A binder for this site on the PqqD family peptide modification chaperone from Lactobacillaceae faced a mixed chemical problem. The target's helices presented aromatic and aliphatic side chains among charged ones, with acidic loops nearby, so covering nonpolar surface also meant approaching groups that prefer water. All structures and binding outcomes here were predicted, not measured.

Target sequence: MRKQKAEVDLNQLIFAKVPEVKFQLKAGQVTIIRPQDHWIQRFFRRLHVRIPAESKLTLDDYGSFVFRHVNGQRSVYQIGQALAAEYDETNDYLYERLLVYLNHLEQTEHLIKRVTD

Starting minibinder, 71 residues: DFDFAALLSLDNLEEALREIQEKLRGYFREHPEAKEEAARQLANKIFEEGGKMTRRQLRLMEELYYWVFNQ

Each step mutated the reference, meaning the best binder design so far, and was compared with it.

## Step 1: Y65H and Y66I

Y65H with Y66I, both in helix 4, was predicted to give a far worse binder. The binder's Tyr65 had rested against target Val100 and His104, hydrogen bonding to the latter, while its Tyr66 only grazed target Val100 and Asn103. The variant could not be placed reliably and was dropped. The shorter histidine may have fallen short of tyrosine's partners.

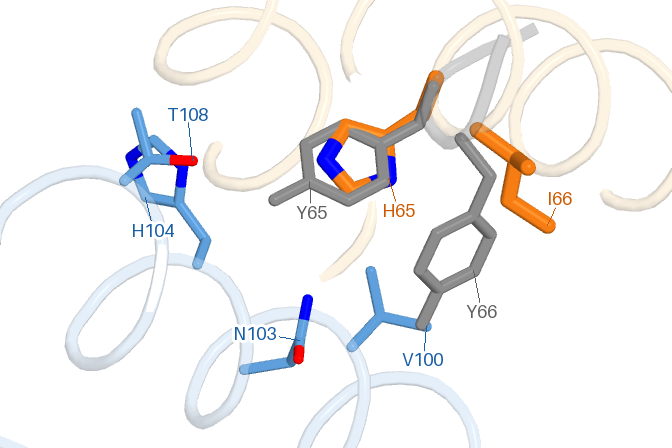
Y65H and Y66I overlaid on the reference pose near target Val100, Asn103 and His104, with old side chains gray, new ones orange and target residues blue. These views use one predicted model apiece and draw its polar contacts as dashes; a bond that most other predictions lack is treated as absent in the text.

## Step 2: E33L and R55M

The predicted outcome for E33L with R55M, against the reference, was a large loss. The binder's Glu33, in helix 3, had only brushed target Trp39, but its Arg55, in helix 4, had met target Tyr93 through packing and a backbone hydrogen bond and formed a salt bridge with target Glu96. No dependable complex emerged, perhaps because uncharged methionine could not keep that bridge.

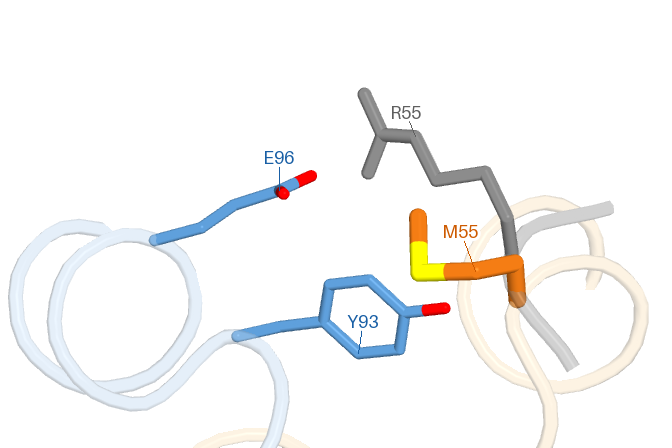
R55M overlaid on the reference pose beside target Tyr93 and Glu96.

## Step 3: F47L and M61F

Relative to the reference, F47L with M61F made a far poorer predicted binder. The binder's Phe47, in helix 3, had occupied a pocket formed by target Tyr62, Val66, Leu83, Arg97, Leu98 and Tyr101, whereas its Met61 had no consistent contact. The variant's placement was uncertain. Leucine may have filled the pocket less well than a flat ring, though the other mutation could have disturbed helix 4.

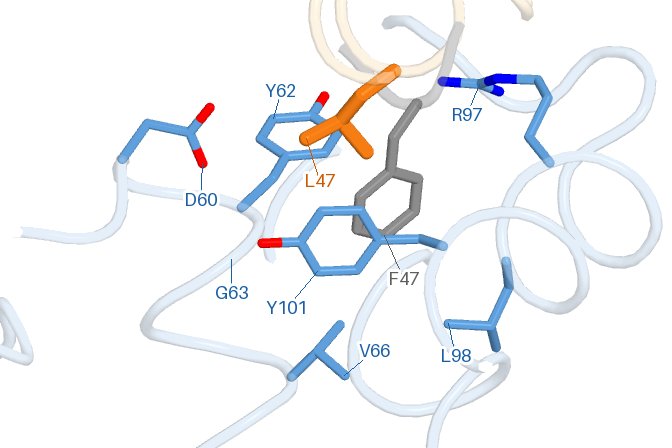
F47L overlaid on the reference pose among target Tyr62, Val66, Leu98 and Tyr101.

## Step 4: A6S and G51D

Versus the reference, A6S with G51D was predicted to bind worse. The binder's Ala6, in helix 1, had no regular partner, while its Gly51, in helix 3, had skimmed target Asp92 and Arg97. No reliable pose was found, so repulsion between the new aspartate and the target's acidic loop remained a conjecture.

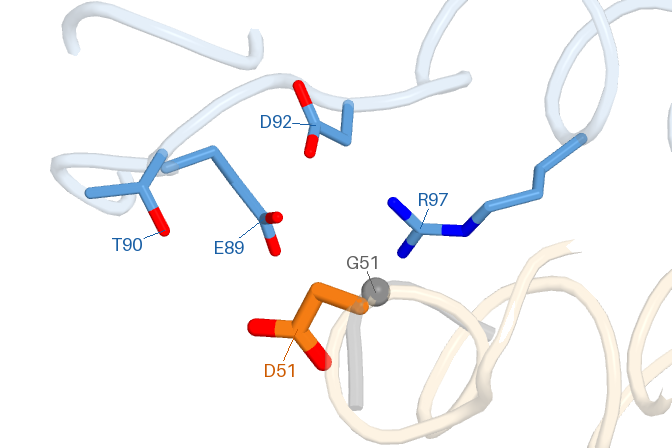
G51D near target Glu89, Asp92 and Arg97.

## Step 5: F47S and G51L

Within helix 3, F47S with G51L strongly disfavored predicted binding, and the variant had no convincing placement. Small, polar serine was presumably a poor substitute for the ring in the target's pocket, and leucine may have crowded the loop beside it.

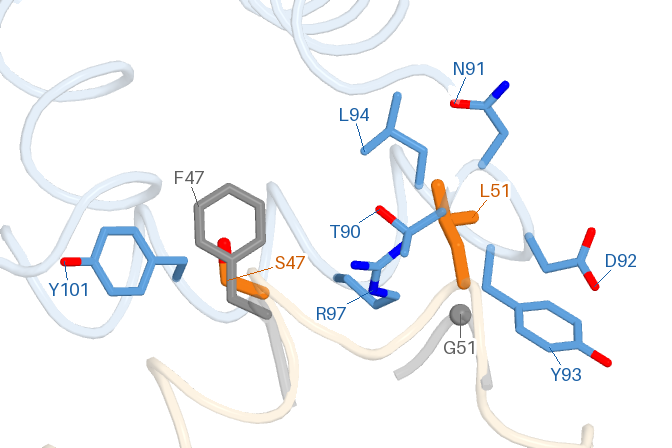
F47S and G51L overlaid on the reference pose near target Asp92, Arg97 and Tyr101.

## Step 6: A39L and E48R

Carrying A39L and E48R in helix 3, the binder was greatly improved in predicted binding. Its Glu48 had held a negative charge close to target Asp60; Arg48 instead formed salt bridges with target Asp60 and Asp61 and still lay against target Tyr62. The binder's Leu39 settled onto target Thr108, which alanine had scarcely reached. Turning repulsion into attraction plausibly helped, although neither mutation was tested alone. Both were carried forward in the new reference.

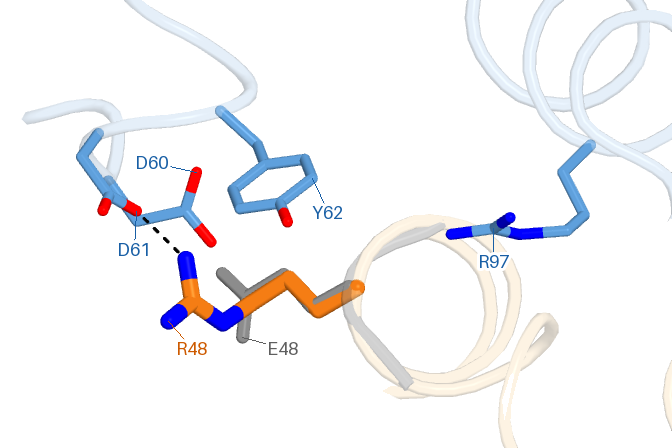
E48R beside target Asp60, Asp61 and Tyr62.

## Step 7: A43M and I46E

A43M with I46E was predicted to give a far worse binder. In helix 3, the binder's Ala43 had sat against target His104, and its Ile46 against target Val100, with a backbone hydrogen bond to target Arg97. The complex became uncertain. Methionine may have been too bulky, and glutamate would be costly to strip of water beside valine.

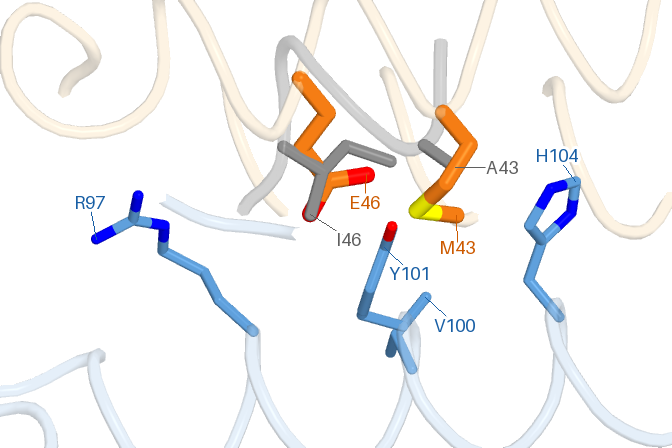
A43M and I46E near target Arg97, Val100 and His104.

## Step 8: L39D and F47M

The computed outcome for L39D with F47M was a large loss against the reference. The binder's Asp39 stayed against target Thr108 and hydrogen bonded to it and to target His104, while the binder's Tyr65 lost its hydrogen bonds to both, suggesting competition. Its Met47 kept target Tyr62, Arg97 and Tyr101 but lost Val66, Leu83 and Leu98, apparently leaving the pocket's aliphatic part underfilled.

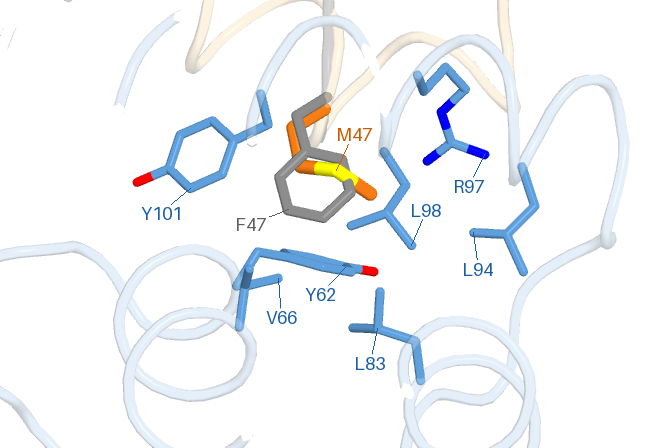
F47M among target Tyr62, Val66, Leu83, Leu98 and Tyr101.

## Step 9: R40Q and F47R

Relative to the reference, R40Q with F47R made a far poorer modelled binder. The binder's Arg40, in helix 3, had lain against target Leu57 and paired with target Glu109, despite the like charge of target Arg34 nearby. No trustworthy pose remained. Glutamine could not supply that salt bridge, and a charge probably suited the largely nonpolar pocket badly.

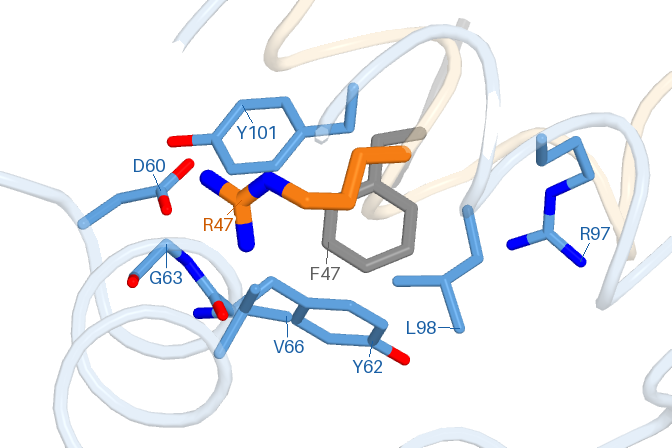
F47R overlaid on the reference pose among target Tyr62, Val66, Arg97 and Tyr101.

## Step 10: A43T and F47W

Versus the reference, A43T with F47W was predicted to bind far worse. The binder's Thr43 kept target His104 and added target Tyr101, and its Trp47 retained the pocket contacts except target Leu83. However, the binder's Glu36 lost its salt bridge to target Arg34, and its Leu39 left target Thr108. The larger side chains may have nudged helix 3, though the contacts only partly explained so large a loss.

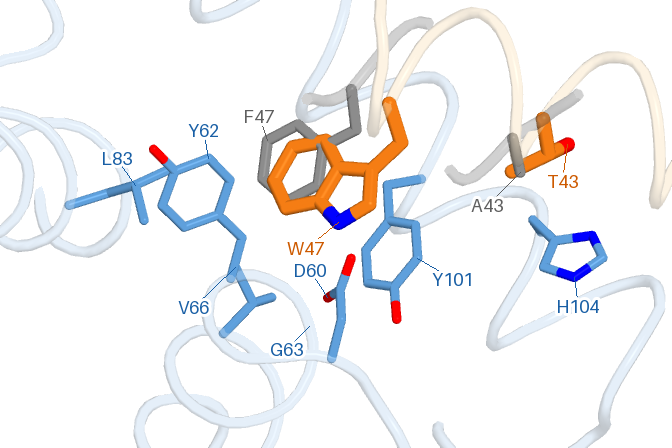
F47W and A43T near target Tyr62, Leu83, Tyr101 and His104.

## Step 11: L39K and I46T

On the binding face of helix 3, L39K with I46T strongly disfavored computed binding. The binder's Leu39 and Ile46 had covered target Thr108 and Val100, respectively, and the variant could not be positioned with confidence. Charged lysine and smaller, polar threonine probably covered those surfaces less well.

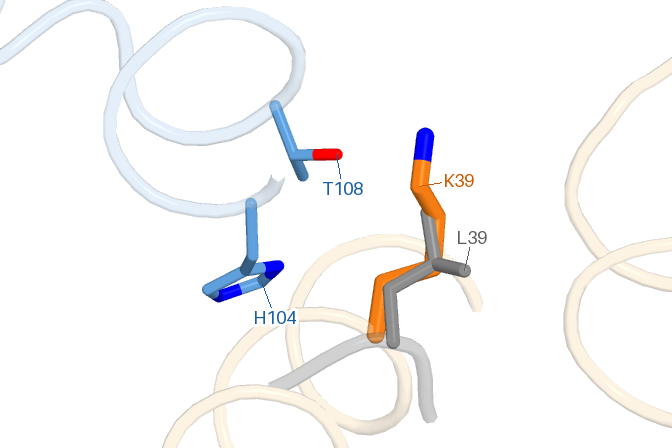
L39K overlaid on the reference pose beside target His104 and Thr108.

## Step 12: Q41E and F69N

Carrying Q41E and F69N, the binder was about unchanged in predicted binding, and the reference stayed. Binder position 41 had no lasting contact either way. In helix 4, its Phe69 had leaned on target Gln107, whereas Asn69 merely brushed target Thr108, suggesting that this ring contributed little.

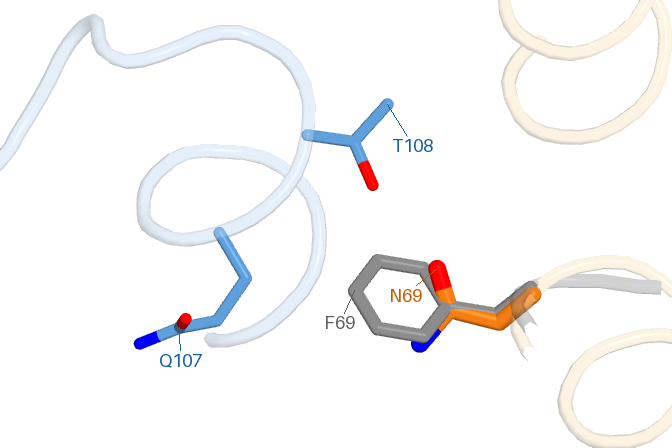
F69N beside target Gln107 and Thr108.

## Step 13: F47I and G50Y

F47I with G50Y was predicted to give a worse binder. The binder's Ile47 kept most of the pocket but lost target Val66 and the backbone hydrogen bond to target Arg97. Its Tyr50 spread over target Glu89, Thr90, Asn91 and Arg97, where glycine had made only glancing contact. That added surface may have partly offset a poorer pocket fit.

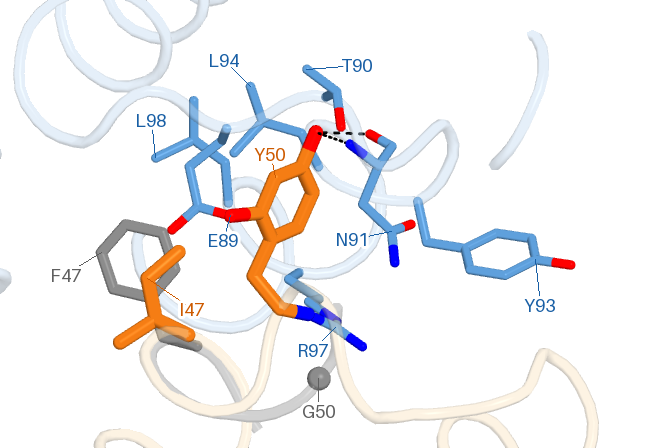
F47I and G50Y near target Glu89, Thr90, Asn91, Arg97 and Leu98.

## Step 14: E36L and F47P

The modelled outcome for E36L with F47P was a large loss against the reference. The binder adopted a different pose, with its Leu36 against target Leu47 in place of the salt bridge to target Arg34. Its Pro47 held no consistent contact. Proline lacks a backbone amide hydrogen, so it may have distorted helix 3 as well as vacating the pocket.

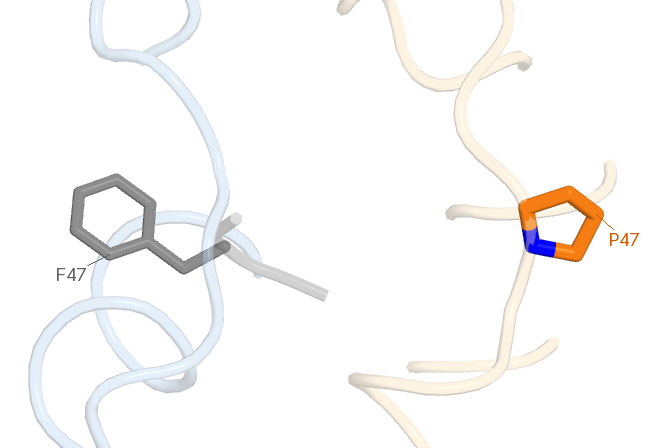
F47P, with the reference binder overlaid on the variant's pose.

## Step 15: L10A and G51K

Relative to the reference, L10A with G51K made a better predicted binder. Binder position 10, in a loop, had no regular target contact before or after. Where glycine had hardly touched the target, the binder's Lys51 formed a salt bridge with target Glu89 and met target Asn91 through packing and a backbone hydrogen bond. Its Arg55 lost the bridge to target Glu96. Positive charge plausibly suited the acidic loop, but the two effects were not separated. Both mutations entered the reference.

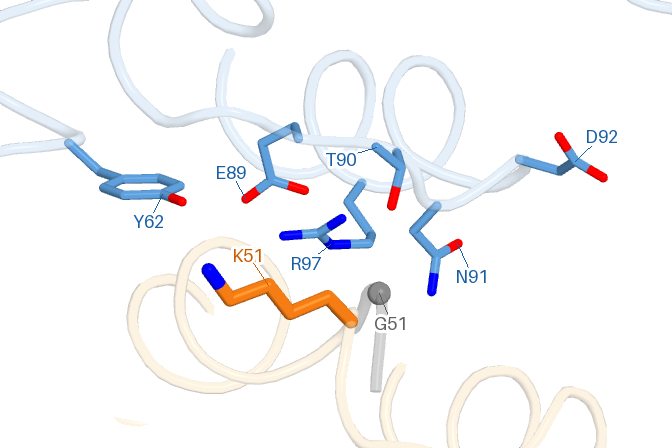
G51K near target Glu89, Asn91 and Asp92.

## Step 16: K51G and Y66F

Versus the reference, K51G with Y66F was predicted to bind about equally well, and neither was kept. The binder's Gly51 gave up target Glu89 and Asn91, but its Arg55 regained the salt bridge to target Glu96 and a backbone hydrogen bond to target Tyr93. Its Phe66 grazed the same residues as tyrosine had. The bridges may have traded off, and the tie cautioned against crediting lysine alone for the preceding gain.

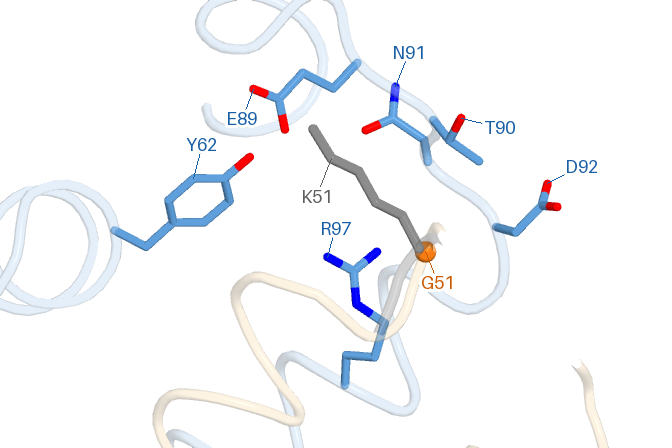
K51G near target Glu89, Asn91 and Asp92.

## Step 17: N44Y and Y65S

Within the binding helices, N44Y with Y65S disfavored predicted binding and was dropped. Binder position 44 only skimmed target Asp60 with either residue. The binder's Tyr65 had packed against target His104 and hydrogen bonded to it and to target Thr108, whereas Ser65 made no steady contact. Serine offered a hydroxyl too, but presumably lacked the reach.

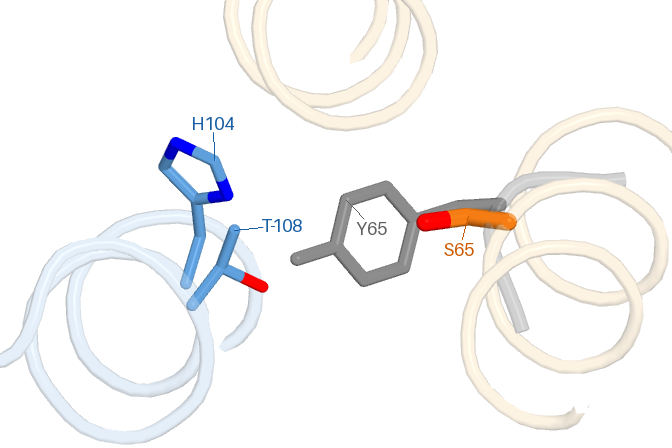
Y65S beside target His104 and Thr108.

## What the target wanted

The best design came from step 15 and carried L10A, A39L, E48R and G51K. It was predicted to bind far better than the start, with a confidently modelled interface.

Final sequence: DFDFAALLSADNLEEALREIQEKLRGYFREHPEAKEEALRQLANKIFREGKKMTRRQLRLMEELYYWVFNQ

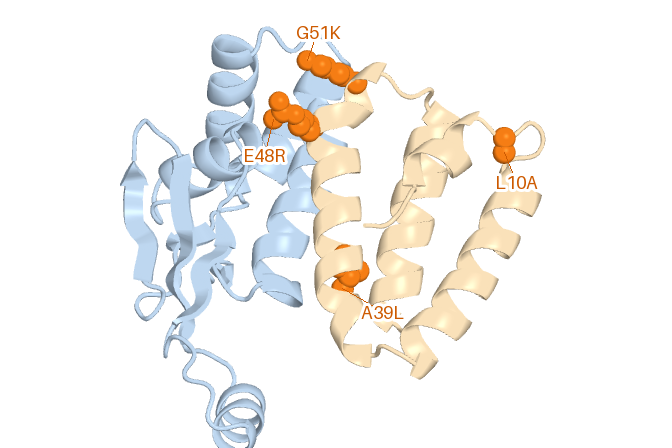
The final complex, with the target pale blue, the binder pale orange and side chains differing from the start as orange spheres.

The predictions favored an interface carried by binder helices 3 and 4, with Phe47 in the target's pocket. Every variant replacing it fared worse, whether with an aliphatic, polar, charged or larger aromatic residue, although each also carried a second mutation. Around it, they favored a small binder Ala43, nonpolar Leu39 and Ile46, and a Tyr65 long enough to reach target His104 and Thr108. The binder's Leu58 and Glu62 also made contact but were never varied, while its Phe69 appeared replaceable.

At the edges, the predictions favored complementary charge: binder Arg48 near target Asp60 and Asp61, binder Arg40 at target Glu109, binder Glu36 at target Arg34, and binder Arg55 near target Tyr93 and Glu96. Lysine or glycine served at binder position 51. They argued against placing acids beside the target's acidic loops, putting charge on the nonpolar contacts, or introducing proline into the middle of the binding face.